Client: Which surface does this nanobody cover on TsaE, the tRNA threonylcarbamoyladenosine biosynthesis protein from Pseudomonadota?

Target: MEGEYLVRDASETQALGQSFAAVVTAPAMIHLQGDLGAGKTTFIQGMVRGFGTDVAVLSPTYTLVEEYTTKKGRVHHLDLYRISGPEEVESLGLRDRCGPEDIVLIEWPDRGGQAVPIPTWKVSLEYLDTGRSVSIAKTRE

Starting binder: QLQLVESGGGLVQAGGSMRLSCAASRNISKYSVGWHRQAPGKQRELVAKIGRDSPLYADSVKGRFTISRDNTKNTVYLQMNSLKVEDTAVYYCAAQNLYDFTKYWGQGTQVTVSS

Modelled complex:
């Protein structure tokens, strides 16, 4: 699944997220990076559906955390865009979300500094005309 | 630290061709490399990108531009054919580490397409 992909719209972004979810197994820590509007949340919506849930996927930009029970495990979607620093990451209970059946998806991981665990996967989204370039890499360390 | 230096820009008539080069200061085999452009008053936009797999192109340049790389020379190329006035911009080389996604930028080279 590692590689670079072109997605033309939200539907294709979600489909790629669903395809990626098929190769992800708990435990997993997944960092998503990209500018505002690059499609991070849309990609995650596809992933959560791919993990196996019918619940509508919401953006946690204001709530900071959304949780989903899925066929592949408990999924935690964090959005750190609005945090003021790494100390707020501790208040979200991130360490308790990194168990053997947990999959953690973090938007804006750099906002959390060293309080955010090292990822098992990284995803980068970048504008490409009206579409996006999506890069997927597995961390080998 | 990875340094990127663009060359090959300049003035060209519409319909013409131009080849941009980007010299990297070290081996780029572990990088996704690409070209971005910024026209006056507009946001910088991705034009073409090549990693380990097939290249990706913006729709506005597909069929006209070709990105390639020579890892033995640590160099990235952009062949631009059938140039249009709307292609006028500063073109930036960029490289992104495939594993940690750290991104590096060149200083840019001006491409001006006259009618």
């Amino acid at each position: 699944m590692e590689g670079e992909y072109l997605v033309r719209d939200a539907s294709e972004t979600q489909a790629l997220g669903q395809s990626f979810a098929a190769v992800v197994t708990a435990p997993a820590m997944i960092h998503l990076q990209g500018d505002l509007g690059a499609g991070k949340t849309t990609f995650i919506q596809g992933m959560v559906r791919g993990f196996g849930t019918d619940v509508a996927v919401l953006s946690p930009t204001y709530t900071l955390v959304e949780e989903y029970t899925t066929k592949k495990g408990r999924v935690h979607h964090l959005d750190l865009y609005r945090i003021s620093g790494p100390e707020e990451v501790e208040s979200l209970g991130l360490r308790d979300r990194c168990g053997p059946e947990d999959i953690v998806l973090i938007e804006w991981p750099d906002r959390g500094g060293q309080a955010v665990p090292i990822p098992t996967w990284k995803v980068s989204l970048e504008y490409l005309d009206t579409g996006r370039s999506v890069s997927i890499a597995k961390t080998r360390e | 630290q990875l340094q990127l230096v663009e060359s090959g820009g300049g003035l060209v008539q519409a319909g013409g061709s131009m080849r941009l080069s980007c010299a990297a200061s070290r081996n780029i085999s572990k990088y996704s490399v690409g070209w971005h452009r910024q026209a006056p008053g507009k946001q910088r936009e991705l034009v073409a990108k090549i990693g380990r797999d097939s290249p990706l192109y913006a729709d506005s340049v597909k069929g006209r531009f070709t990105i390639s790389r020579d890892n033995t020379k640590n160099t990235v190329y952009l062949q631009m054919n059938s140039l249009k006035v709307e292609d006028t911009a500063v073109y930036y080389c960029a490289a992104q580490n495939l594993y940690d996604f750290t991104k590096y930028w060149g200083q840019g080279t001006q491409v001006t397409v006259s009618s």

Consultant: The site spans strands carrying target E4, K122 to Y127 and S133 to K138, plus nearby loops. Numbering is sequential along each chain. Every structure and outcome here is computed, and none is measured. Each trial modifies the best design so far, the parent.

Client: The starting binder has no reliable pose to give contacts. Is predicted binding gained or reduced with F101→L in CDR3?

Consultant: Gained, so the swap stays. L101 rests against target K122, V123, S135, I136 and A137. Leucine probably fits this patch better than a rigid ring.

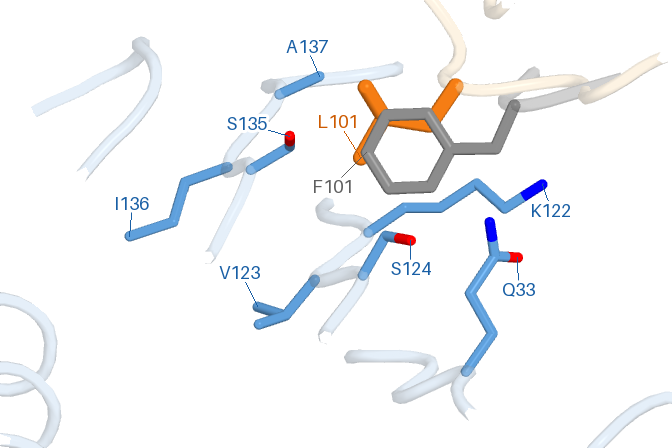
F101→L near target K122, V123 and A137, with the old side chain gray, the new orange and target residues blue. In every panel, a dashed line is a polar contact in that particular model; only those that persist from model to model count as bonds in the text.

Client: In CDR2, L56 touches target L128, while CDR3's Y99 grazes target A137, K138 and T139. Do L56→I and Y99→R improve binding?

Consultant: Yes, predicted binding rises greatly, and both carry forward. I56 meets target L6, while R99 grazes the same trio. Isoleucine's branching may fit better, but neither swap can take sole credit.

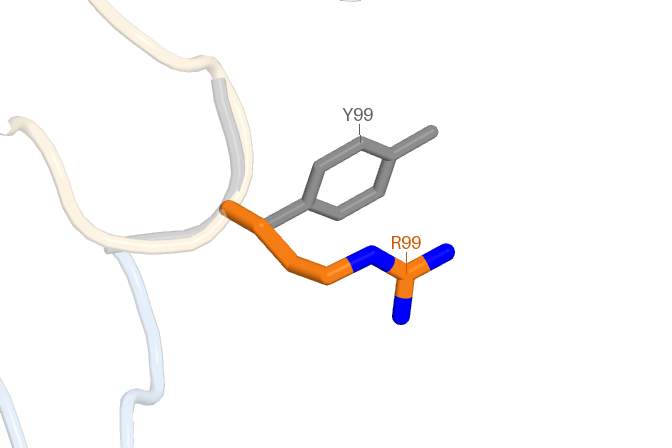
Y99→R, with no target residue close enough to draw.

Client: Assume I56→Y replaces that contact with target L6. Is binding predicted to drop?

Consultant: Yes, steeply. No dependable pose remains, perhaps because tyrosine is too bulky there.

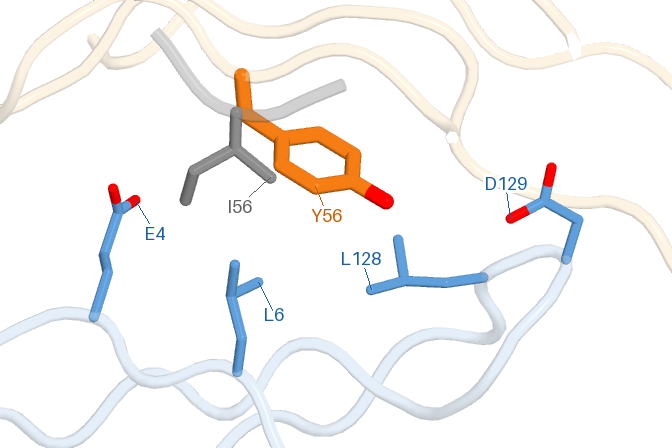
I56→Y near target E4, L6, L128 and D129.

Client: CDR2's S54 has no lasting target contact. Is binding gained or reduced with S54→V?

Consultant: Neither; the prediction is about level, so the parent stays. Valine also finds no steady partner, which may be why.

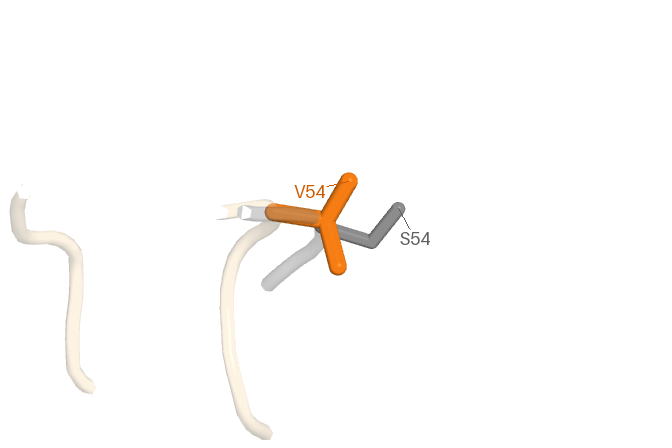
S54→V, with no target residue within drawing range.

Client: CDR1's S32 hydrogen-bonds to target E4, and binder R99 skims target A137 to T139. Do S32→H and R99→F improve binding?

Consultant: No, predicted binding is far worse, with no settled pose. Histidine may crowd target E4, or losing arginine may matter.

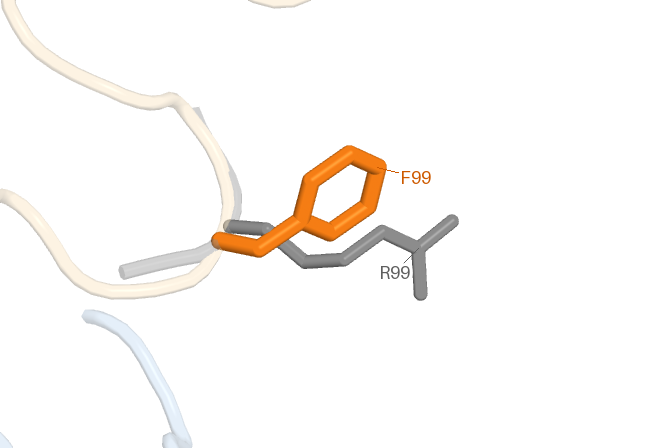
R99→F, with no target residue near enough to show.

Client: Binder L101 lies against target K122, V123, S135 and A137. Assume L101→F restores the ring. Is binding predicted to drop?

Consultant: Yes, sharply. Phenylalanine additionally touches target S124 and I136, but binder E45 loses target Y127 and binder D59 loses target T130. The ring may shift the whole nanobody, sacrificing distant contacts for local ones.

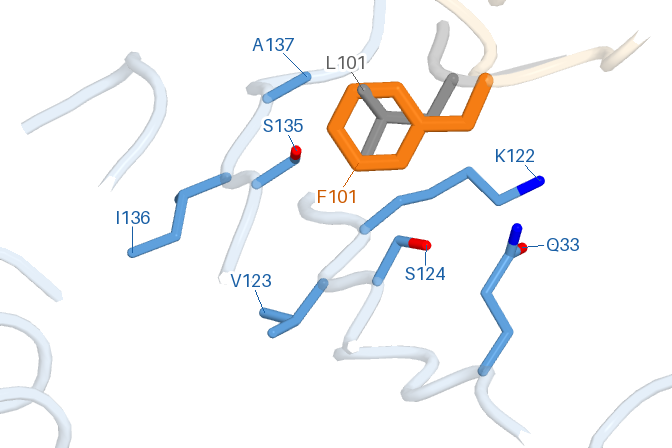
L101→F beside target K122 to S124 and S135 to A137.

Client: Binder S32 bonds to target E4, and CDR2's A58 brushes target L128 and D129. Is binding gained or reduced with S32→G and A58→F?

Consultant: Greatly reduced in the prediction, leaving no trustworthy pose. Glycine removes the hydroxyl and phenylalanine adds bulk beside the target loop; either could be responsible.

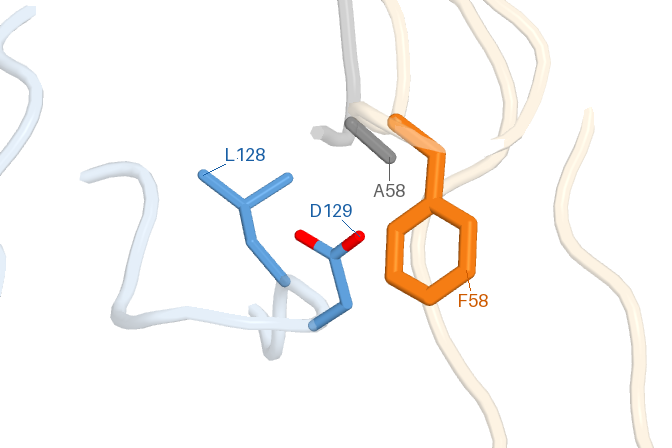
A58→F beside target L128 and D129.

Client: Do A58→N, by that same loop, and L101→E, on the patch around target V123, improve binding?

Consultant: No, it is expected to be much weaker, and placement becomes uncertain. Burying a carboxylate where leucine sat is plausibly costly, though asparagine may contribute.

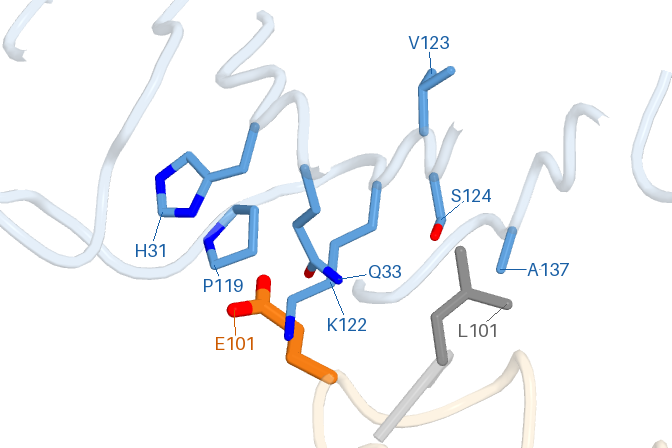
L101→E overlaid on the parent's pose, near target K122, V123 and A137.

Client: Binder R99 only skims target A137 to T139. Assuming R99→V alone, is binding predicted to drop?

Consultant: Yes, heavily. Valine skims the same residues, so the contacts don't explain the loss.

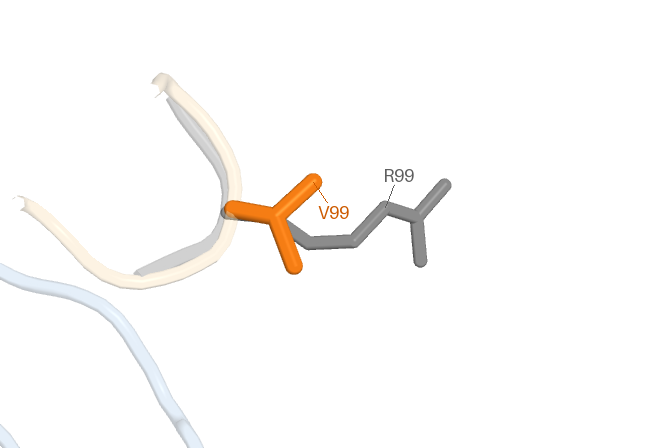
R99→V, with no target residue close enough to appear.

Client: Is binding gained or reduced with R99→K, at the fringe by target K138, and L101→I, against target V123 and its neighbors?

Consultant: Predicted binding is greatly reduced, without a convincing pose. Charge and hydrophobicity are preserved, suggesting that shape matters at one or both positions.

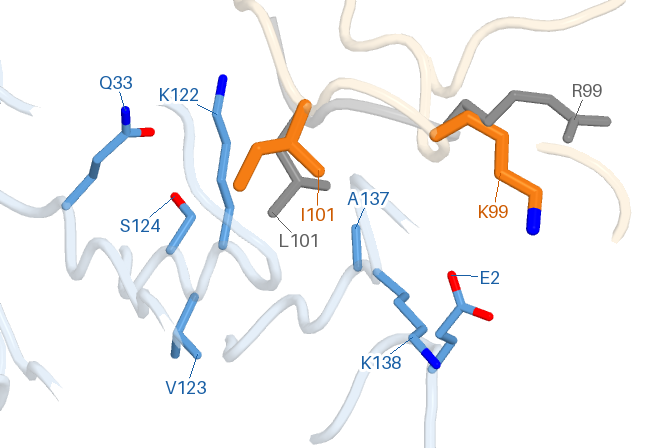
L101→I and R99→K with target K122, V123, A137 and K138.

Client: Binder L101 touches target K122 as well as V123, S135 and A137. Does L101→D improve binding?

Consultant: No, computed binding is far worse, and no clear pose emerges. The nearby lysine apparently cannot compensate for lost nonpolar packing.

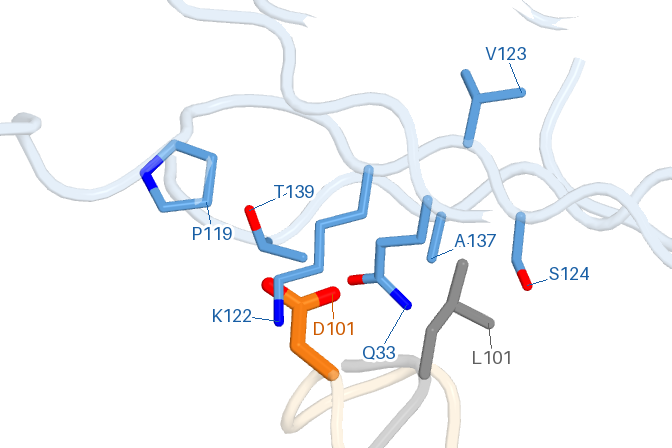
L101→D overlaid on the parent's pose, near target K122, V123 and A137.

Client: Assume S32→R at the hydrogen bond to target E4, plus R99→W at the light contact with target A137 to T139. Is binding predicted to drop?

Consultant: Yes, severely, with no reliable placement. Arginine could complement the glutamate, but either large replacement may lack room.

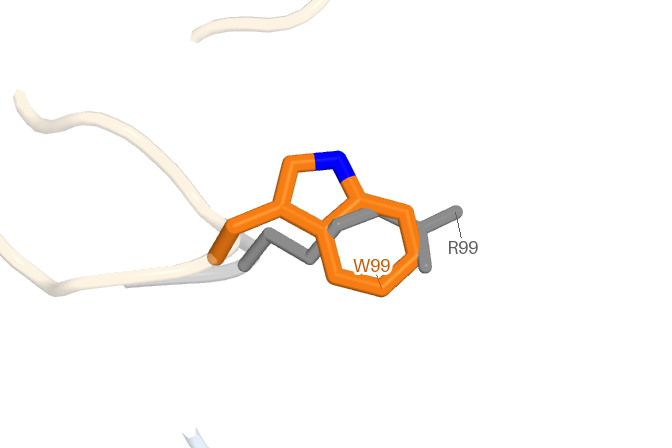
R99→W, with no target residue in drawing range.

Client: Neither S54 nor P55 in CDR2 holds a target contact. Is binding gained or reduced with S54→V and P55→L?

Consultant: Gained in the prediction, making this the parent. V54 now packs against target E4, while L55 has no steady partner. Binder R52's backbone bonds to target E4 and binder I56 reaches target L128, though binder D59 loses its packing on target T130. Since valine alone changes little, removing proline may let the loop settle closer.

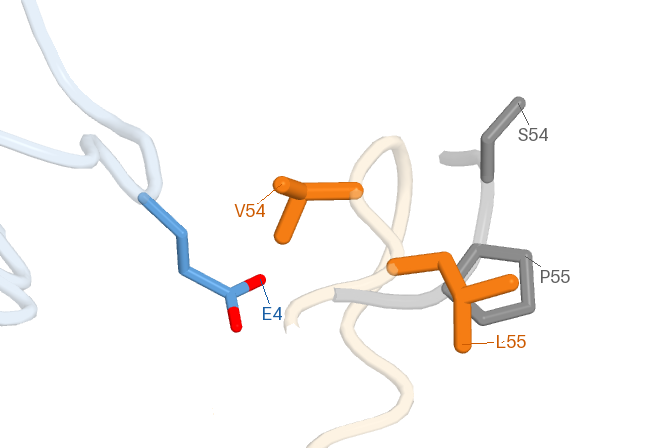
S54→V and P55→L beside target E4.

Client: CDR1's S29 makes no persistent target contact. Does S29→D improve binding?

Consultant: No, predicted binding stays about the same, and the swap is set aside. Aspartate finds no partner either, and binder R52's bond to target E4 disappears at little apparent cost.

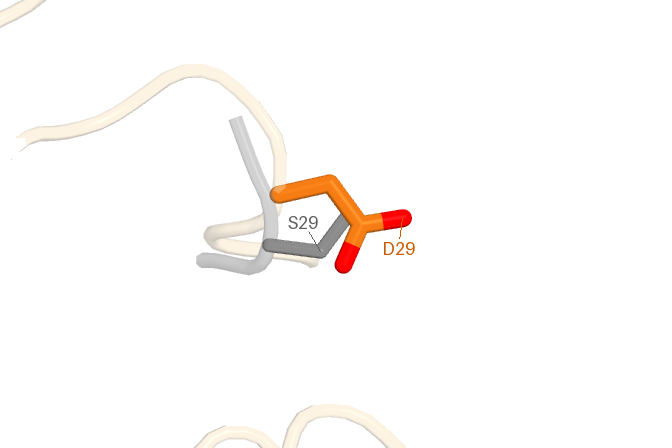
S29→D, with no target residue near enough to draw.

Client: CDR3's L98 lightly touches target E4 and A137. Assuming L98→V, is binding predicted to drop?

Consultant: No, it should stay roughly level, and the parent is retained. Valine brushes only target A137, and binder K49 loses its hydrogen bond to target S133. These contacts seem to contribute little.

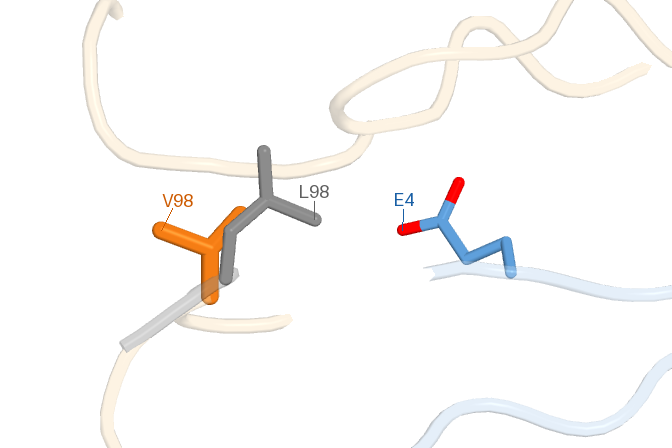
L98→V near target E4.

Client: Binder K49 forms salt bridges with target E4 and E126 and hydrogen bonds with target S133 and S135. Binder A58 brushes target L128 and D129. Is binding gained or reduced with K49→R and A58→D?

Consultant: Greatly reduced, by prediction, with no credible pose. Arginine may not fit lysine's network, or aspartate may repel target D129.

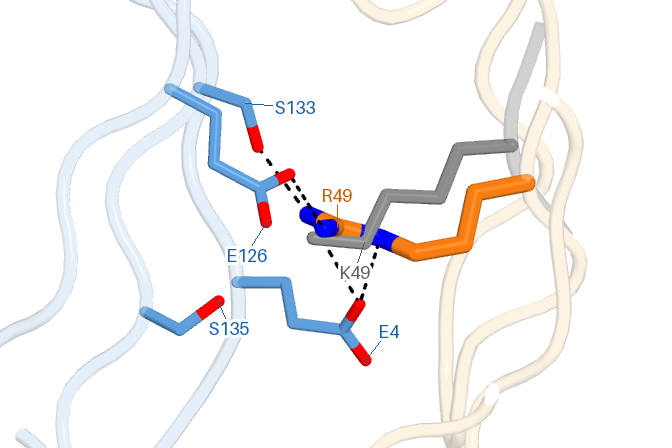
K49→R among target E4, E126, S133 and S135.

Client: Which design comes out best?

Consultant: The one carrying S54→V, P55→L, L56→I, Y99→R and F101→L. Its predicted binding is far better than the start's, with moderate confidence in the interface.

Final binder: QLQLVESGGGLVQAGGSMRLSCAASRNISKYSVGWHRQAPGKQRELVAKIGRDVLIYADSVKGRFTISRDNTKNTVYLQMNSLKVEDTAVYYCAAQNLRDLTKYWGQGTQVTVSS

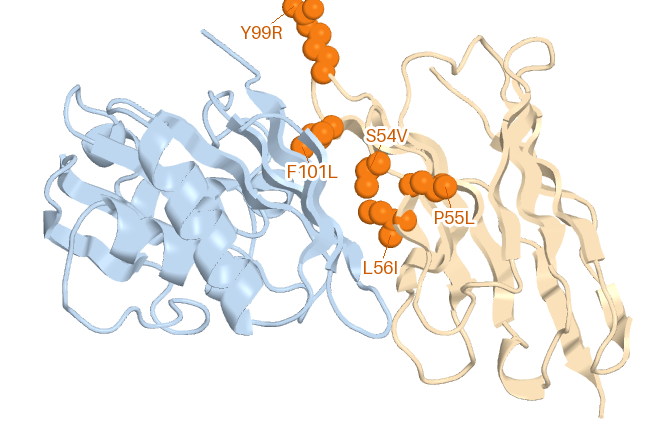
The final complex, target pale blue and binder pale orange, with changed side chains as orange spheres.

Client: What does this target want from a binder?

Consultant: The predictions favor leucine at binder position 101, against target K122, V123, S135 and A137, over a ring or an acid. They prefer isoleucine to tyrosine at binder 56, arginine to valine at 99 despite its faint contact, and V54 paired with L55.

Polar contacts surround that packing. Binder S32 and K49 engage target E4, and binder K49 and K103 pair with target E126. In the framework, L46 bonds backbone to backbone with target Y127, D59 pairs with target R8, and S60 bonds to target D129.

The predictions also favor keeping binder S32, K49 and A58 and avoiding extra bulk there, though every swap at those positions comes paired with another, so their individual needs remain uncertain.